Minibinder mutations against a tetratricopeptide repeat protein

The target is a tetratricopeptide repeat protein with this sequence: MTTYEEFQRATQFFDARDYIGAARLLAPVVADEPGNRAAVELLGRAYFHSAQLGRAERVLRDLVELDPGNGWAYEALARTLERRNRADEARRYRRLAAAMGAETSTGSEVSVTAANLA

The starting binder, which is the first baseline, is: MSEEELRKEFYELLNKIIDKAEKYKKSKKGNSKEIKELIEEAKSYKKSIQEIDDEDLKYNYKYFKKLLES

Co-folded model of the target and the binder:
Amino acid sequence: MTTYEEFQRATQFFDARDYIGAARLLAPVVADEPGNRAAVELLGRAYFHSAQLGRAERVLRDLVELDPGNGWAYEALARTLERRNRADEARRYRRLAAAMGAETSTGSEVSVTAANLA
Amino acid sequence: MSEEELRKEFYELLNKIIDKAEKYKKSKKGNSKEIKELIEEAKSYKKSIQEIDDEDLKYNYKYFKKLLES
């Protein structure tokens, strides 16, 4: 299977919410093409959504270096760090994202309170 | 608490969140985006319960438990 075919298949797994399967397919793609921004991003998302937060952090740190003008990459890293109980570090990356005018799509992830669930 | 016991408790917590969020979605038609995202995230963490890093397990359990308390 070519790198292109592996990426396309990983996208299908991701869209079906099989994040572990997507990450398995994407890890070799990223290893072969570490500069492939789309693959690096999708891998980071797959690791995050499958709760593999250490791996998500490492991949997202690579992404911000690969694409330093990408504000949403900083937001994704910040969100990962928050889930790893590193809010102070996360705030630094959120400030960088804001300075670049990034949309805070991470703010659309769940803020459901006990009142909403009671 | 051992990590295996915590994974079991987290799995059960995620089931409870899914059940409550599904009921809320059914009764509160206007707030489906955030509830859908919670349900999908909880289902994903449940599927991935064995893949959660040991070092992150306790904090993520507390994060989701707080959703039921606040």
């Amino acid at each position: 299977m070519t790198t292109y075919e592996e990426f396309q298949r990983a996208t299908q797994f991701f869209d079906a919410r099989d994040y572990i399967g997507a990450a398995r397919l994407l890890a070799p793609v990223v290893a072969d093409e570490p500069g492939n921004r789309a693959a690096v991003e999708l891998l980071g998302r797959a690791y995050f959504h499958s709760a593999q937060l250490g791996r998500a952090e490492r991949v997202l740190r690579d992404l911000v270096e690969l694409d330093p003008g990408n504000g949403w990459a900083y937001e994704a890293l910040a969100r990962t760090l928050e889930r790893r109980n590193r809010a102070d570090e996360a705030r630094r990356y959120r400030r960088l994202a804001a300075a670049m005018g990034a949309e805070t799509s991470t703010g659309s992830e769940v803020s459901v309170t006990a009142a909403n669930l009671a | 608490m051992s990590e295996e016991e915590l994974r079991k408790e987290f799995y059960e917590l995620l089931n409870k969140i899914i059940d409550k969020a599904e009921k809320y979605k059914k009764s509160k038609k206007g707030n489906s985006k955030e509830i859908k995202e919670l349900i999908e995230e909880a289902k994903s963490y449940k599927k991935s319960i064995q893949e959660i890093d040991d070092e992150d397990l306790k904090y993520n359990y507390k994060y989701f438990k707080k959703l039921l308390e606040s």

All structures and binding outcomes here are computed predictions, not measurements.

Candidate 1, A21W, is predicted to bind about as tightly as the baseline and is not kept. Ala21 in binder helix 1 only grazes target Leu117, and the much larger tryptophan finds no steady partner. Packing on target Val112 and Asn116 disappears at no evident cost.

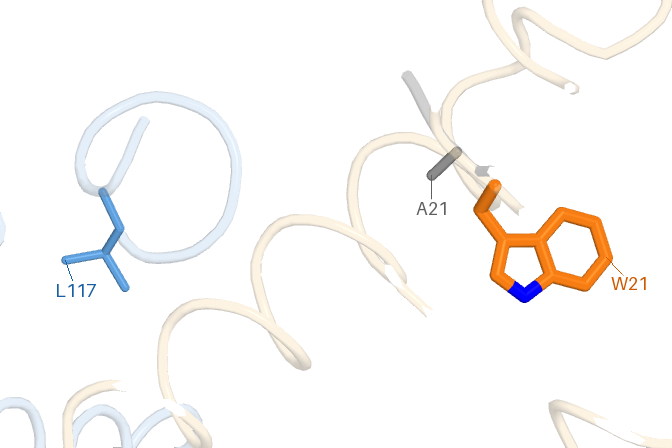
A21W beside target Leu117, with the old side chain gray, the new one orange and the target's residues blue. Each close-up shows one of several predicted models, with close polar atoms joined by dashes; the text counts only contacts that most of the models share.

Candidate 2, L14I+E41L+Y45K, comes out far behind in the prediction and is dropped. Binder Leu14 has no steady target contact, but in helix 2, Glu41 forms a salt bridge with target Arg83, while Tyr45 hydrogen-bonds to that arginine and packs against target Ala51. The mutant cannot be placed reliably. Removing both partners of Arg83 and adding a positive charge nearby is a plausible cause.

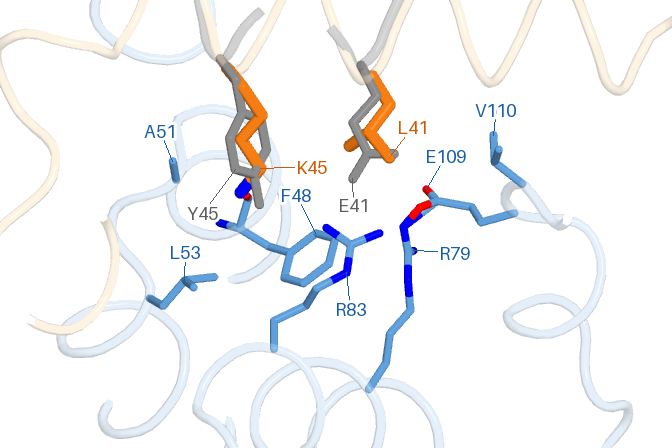
Y45K and E41L laid onto the baseline pose, near target Ala51, Arg79 and Arg83.

Candidate 3, Y24T+E40W+L67M, comes out level, so the baseline stays. Binder position 24 trades packing on target Asn116 for packing and a hydrogen bond at target Leu117. Trp40 gives up a salt bridge to target Arg17 but gains target Tyr19, and Met67 loses a backbone hydrogen bond to target Ala114. The gains and losses may cancel.

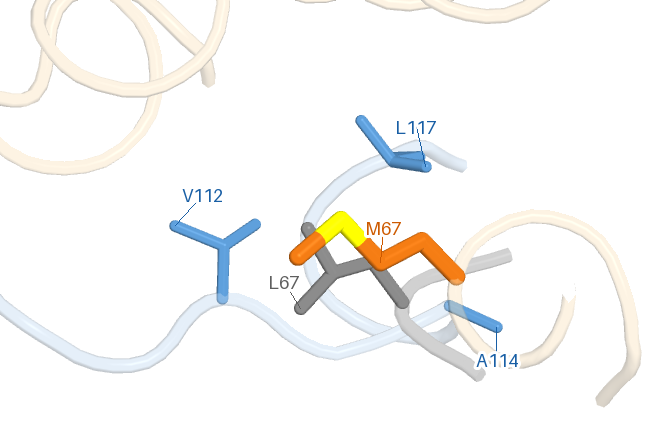
L67M with target Val112, Ala114 and Leu117.

Candidate 4, A21M+D56T, is predicted to bind far more weakly and is discarded. In the baseline, Asp56 of binder helix 3 rests against target Leu53 and pairs with target Arg84. Threonine cannot supply that charge, and no dependable pose emerges. Since binder Ala21 hardly reaches the target, D56T is the likelier cause.

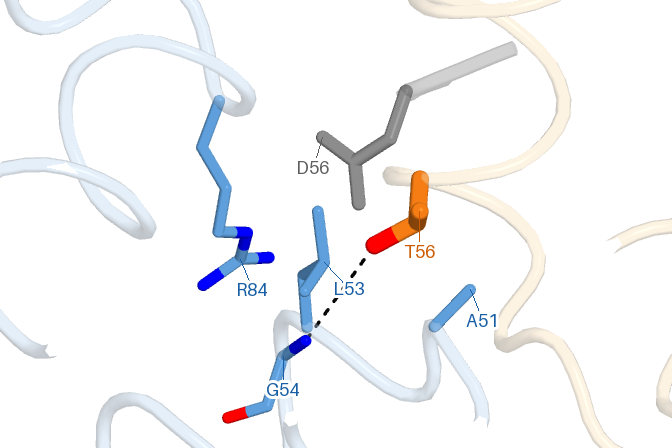
D56T near target Leu53, Gly54 and Arg84.

Candidate 5, D56Q, also falls far behind in the prediction and is dropped. This mutation alone is enough to leave the binder without a reliable pose. Glutamine can hydrogen-bond, but it is neutral like threonine, which suggests that the charge pairing with target Arg84 matters.

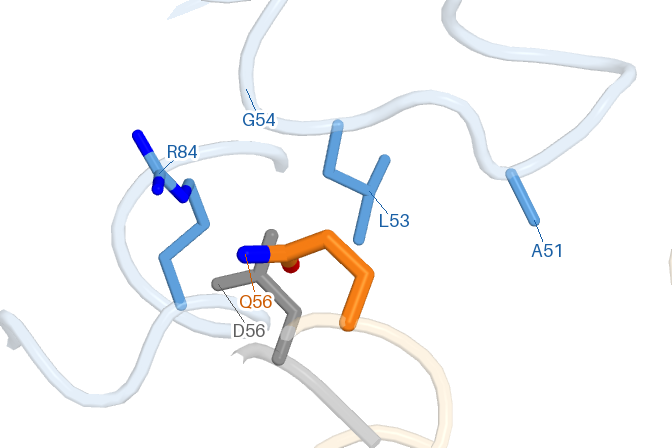
D56Q near target Leu53, Gly54 and Arg84.

Candidate 6, Y24Q+L68V, leaves predicted binding about the same and is not adopted. Where binder Tyr24 lies against target Asn116, glutamine hydrogen-bonds to that residue's backbone and leans on target Leu117. Binder position 68 stays at the fringe of the interface with either side chain.

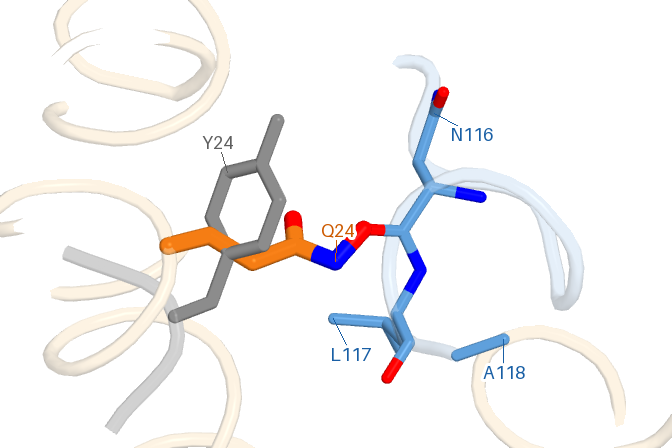
Y24Q with target Asn116, Leu117 and Ala118.

Candidate 7, D53T+L67Y, is predicted to bind more weakly and is set aside. Asp53, in the binder loop between helices 2 and 3, hydrogen-bonds to the backbone of target Gly54, whereas threonine makes no lasting contact. Binder Tyr67 keeps the backbone bond to target Ala114 and adds packing on target Val112 and Thr113. However, binder Glu51, Asp56 and Asn60 all lose contacts, so loosening around the loop may outweigh that gain.

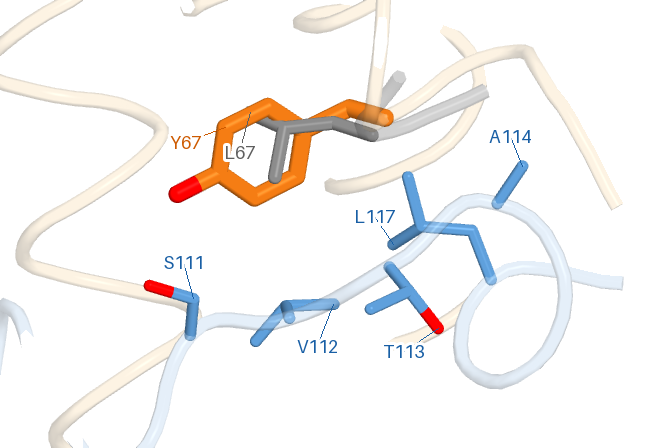
L67Y with target Val112, Thr113 and Ala114.

Candidate 8, A21I+Y59T, ties with the baseline in the prediction and is not kept. Binder Ile21 has no steady partner, and Thr59 in helix 3 meets target Arg84 in place of the tyrosine's partners, Arg83 and Asn85. The pose shifts, giving binder Tyr45 contacts with target Phe48, His49 and Ser50 that may offset lost packing on target Val112 and Asn116.

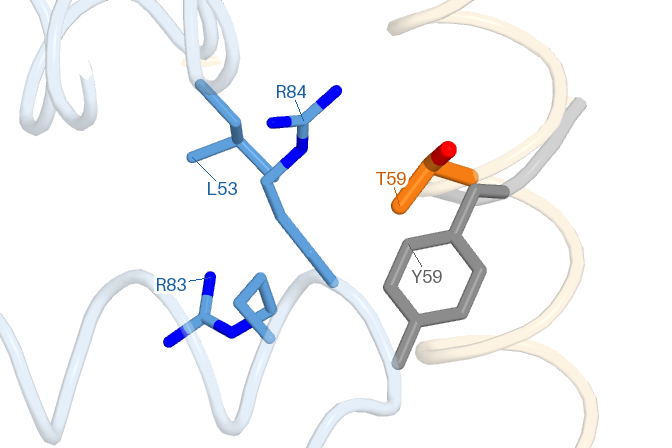
Y59T near target Leu53, Arg83 and Arg84, with the old binder laid onto the new pose.

Candidate 9, Y45K+S48T+N60Q, is predicted to bind much more weakly and is dropped. All three original binder residues make hydrogen bonds: Tyr45 to target Arg83, Ser48 to the backbone of target Ser50, and Asn60 to the backbone of Arg83. The mutant has no trustworthy pose. Both candidates with Y45K fare badly, consistent with repulsion between lysine and arginine, though neither tests it alone.

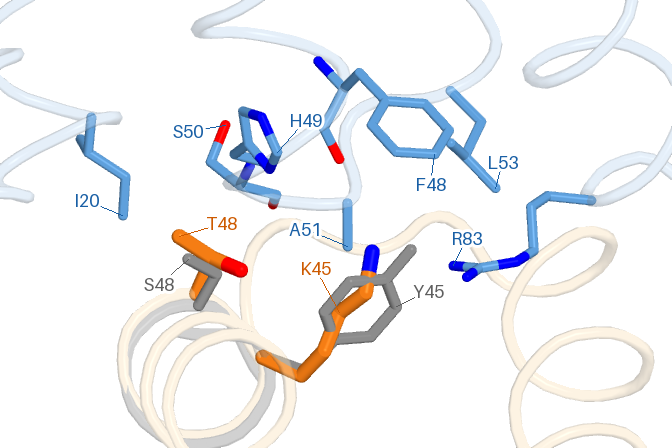
Y45K and S48T laid onto the baseline pose, near target Ser50, Ala51 and Arg83.

Candidate 10, E37V, makes no clear difference to predicted binding, and the baseline stands. This position in binder helix 2 skims target Ser108 as glutamate and target Arg79 as valine, so in this pose there seems little to gain or lose.

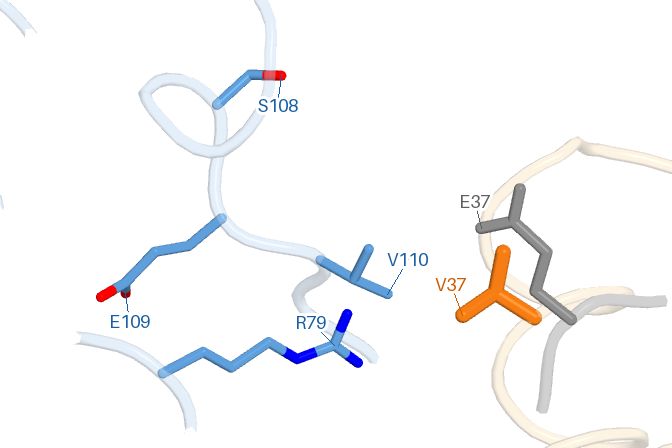
E37V near target Arg79 and Ser108.

Candidate 11, E41W, is predicted to bind more tightly and becomes the baseline. The binder exchanges its salt bridge from position 41 to target Arg83 for packing against that arginine and target Glu109 and Val110. A broad indole ring can lie along an arginine side chain and bury more surface, which probably repays the lost charge pair. Binder Tyr63 stops packing against Arg83.

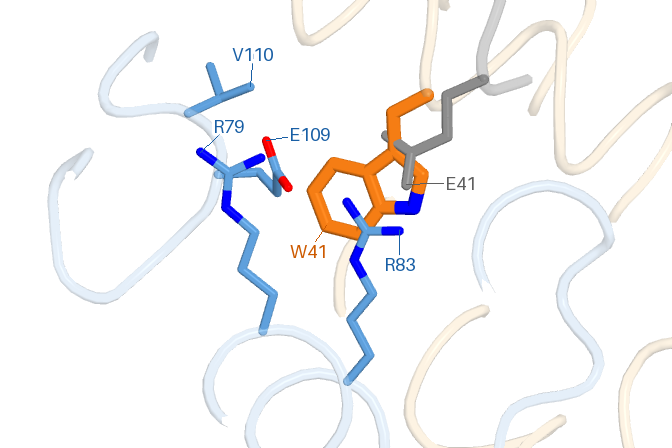
E41W with target Arg83, Glu109 and Val110.

Candidate 12, L67H+E69F, comes out far behind in the prediction and is discarded. Near the binder's C-terminus, Leu67 shares a backbone hydrogen bond with target Ala114, which binder Glu69 only brushes. No reliable pose is found. Histidine could in principle make the same backbone bond, so the contacts do not explain a loss this large.

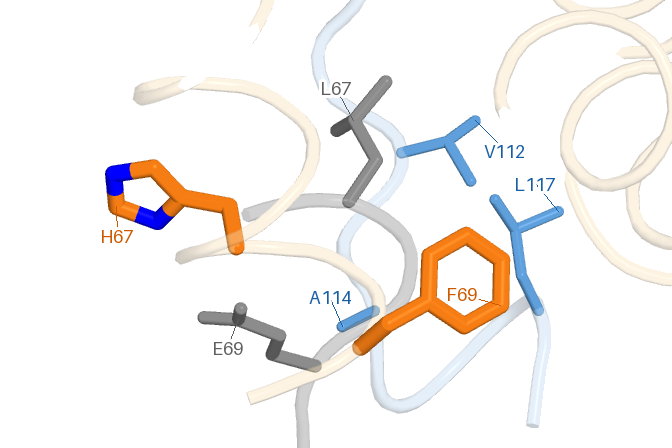
L67H and E69F laid onto the baseline pose, near target Val112, Ala114 and Leu117.

Candidate 13, K47N+Y59H, is predicted to bind much like the baseline and is not carried forward. Binder Asn47 loses the lysine's hydrogen bond to the backbone of target Arg17. Binder His59 keeps the ring packing on target Arg83 and Asn85 and adds hydrogen bonds to Asn85 and the backbone of target Glu82, perhaps in compensation.

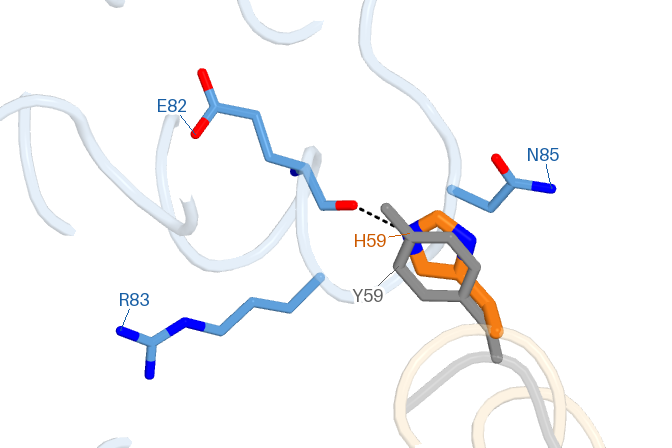
Y59H with target Glu82, Arg83 and Asn85.

Candidate 14, Y24N+K47M, comes out far ahead in the prediction and is the new baseline. Binder Met47 replaces the bond to target Arg17 with packing on target Tyr19, Ile20 and Ser50, a largely nonpolar patch that should suit methionine. Binder Asn24 hydrogen-bonds to the backbone of target Asn116, and binder Lys20, Asn31 and Glu34 gain hydrogen bonds to the same C-terminal stretch of the target. Either mutation, or both, could account for the gain.

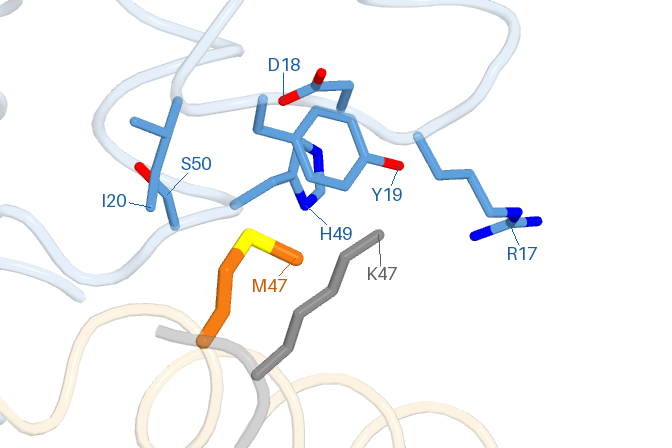
K47M with target Arg17, Tyr19, Ile20 and Ser50.

Candidate 15, I17W+I35H+M47Q, is predicted to bind far more weakly and is dropped. In the baseline, binder Ile17 and Ile35 sit against target Leu117 and Asn116, and binder Met47 covers the patch around target Ile20. The mutant cannot be placed with confidence. Crowding by tryptophan or added polarity at the other two sites could be responsible.

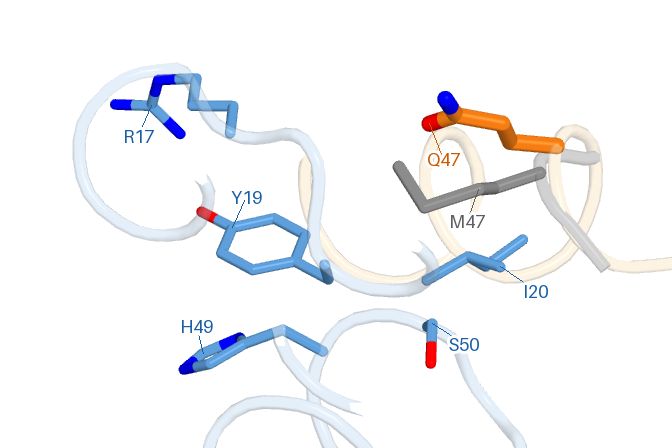
M47Q laid onto the baseline pose, near target Tyr19, Ile20 and Ser50.

Candidate 16, N60D, lands far behind in the prediction and is not kept. In binder helix 3, a hydrogen bond to the backbone of target Arg83 gives way to a salt bridge with target Arg84. Binder Glu51 gains contacts, but binder Asp53 loses its own bridge to Arg84, and Met47 lifts off target Tyr19 and Ser50. The new charge pair appears to come at the expense of existing interactions.

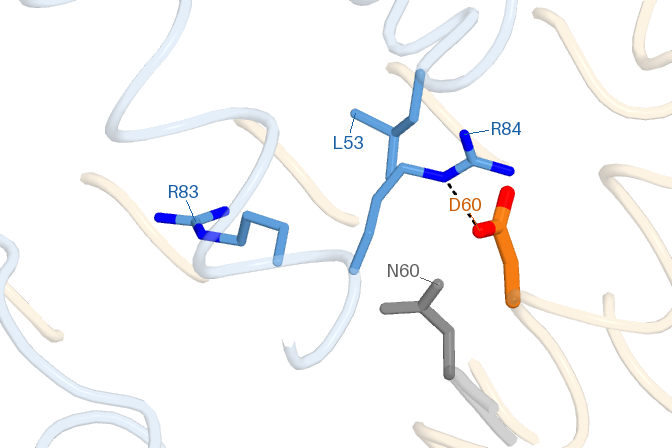
N60D with target Leu53, Arg83 and Arg84.

Candidate 17, N24Y+W41E, is predicted to bind much more weakly, so the baseline holds. Both mutations restore starting residues. Binder Glu41 forms salt bridges with target Arg79 and Arg83, but the tryptophan's packing is gone. Binder Tyr24 lies against target Asn116 again, and the hydrogen bonds from binder Lys20, Asn31 and Glu34 vanish. That network thus seems to depend on Asn24, although its share of the loss is not isolated.

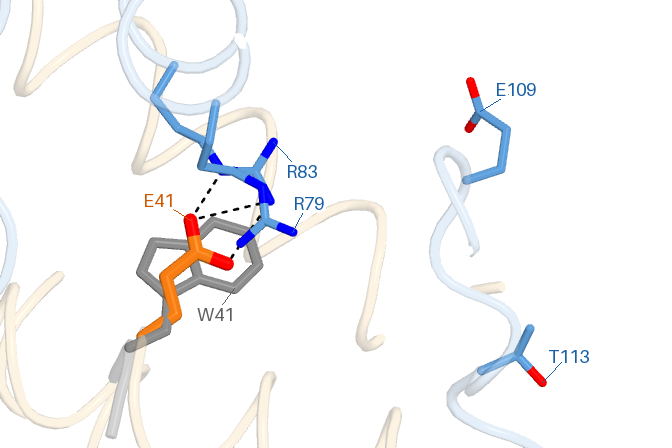
W41E with target Arg79, Arg83 and Glu109.

Candidate 18, I35L+A42I+N60D, comes out ahead in the prediction and becomes the baseline. Binder Leu35 packs against target Asn116 as isoleucine does, position 42 still has no steady target contact, and Asp60 again pairs with target Arg84. The pose shifts, with binder Tyr45 reaching target Leu53 and binder Glu51 engaging target Ile20 and Arg24, while Met47 and Asp53 lose the same contacts as in candidate 16. Because N60D alone does so poorly, one or both helix 2 mutations presumably help accommodate it, though their contacts do not show how.

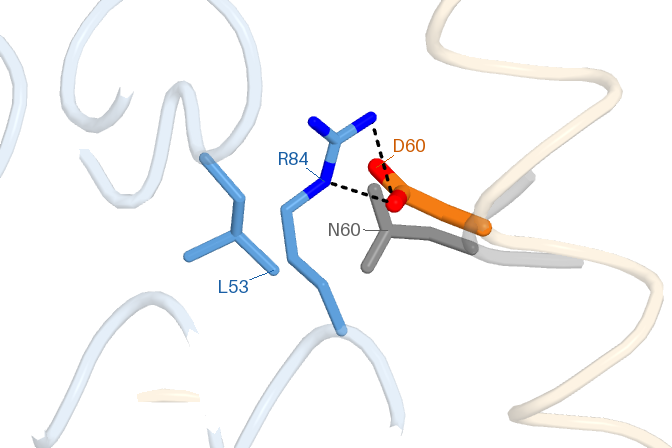
N60D near target Leu53 and Arg84, with the old binder laid onto the new pose.

The best design is candidate 18, which carries Y24N+I35L+E41W+A42I+K47M+N60D. It has a confidently modelled interface and is predicted to bind far more tightly than the start. Its sequence is: MSEEELRKEFYELLNKIIDKAEKNKKSKKGNSKELKELIEWIKSYKMSIQEIDDEDLKYDYKYFKKLLES

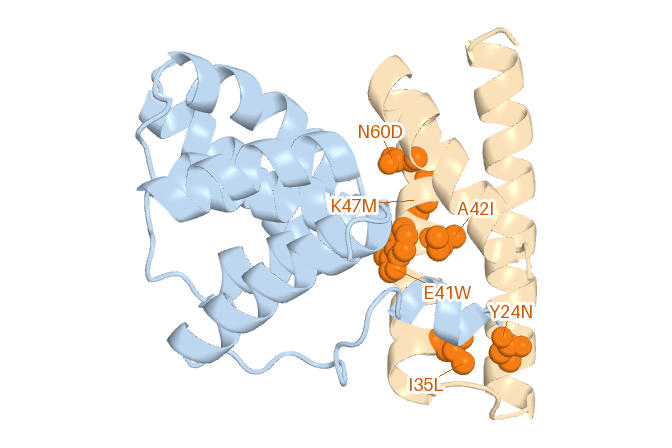
The final complex, with the target pale blue, the binder pale orange and side chains that differ from the start as orange spheres.

The predictions favor a binder that meets this target's arginines with both acidic and aromatic side chains. Binder Glu51, Asp53, Asp56 and Asp60 form an acidic patch facing target Arg24, Arg55, Arg58 and Arg84, with the clearest support for Asp56. Against target Arg83, tryptophan is preferred to glutamate at binder position 41, and binder Tyr45 and Phe64 cover nearby target Leu53. At the target's Asn116 and Leu117, the favored designs combine hydrogen bonds from binder Lys20, Asn24, Asn31 and Glu34 with aliphatic side chains at 17, 35, 38 and 67. They also carry Met47, though it makes no steady contact in the final pose.

The predictions argue against neutralizing binder Asp56 or introducing Asp60 without its accompanying helix 2 mutations. Less certainly, since these appear only in combinations, they disfavor lysine at 45, threonine at 53, tryptophan at 17, glutamine at 47 and histidine at 35 or 67.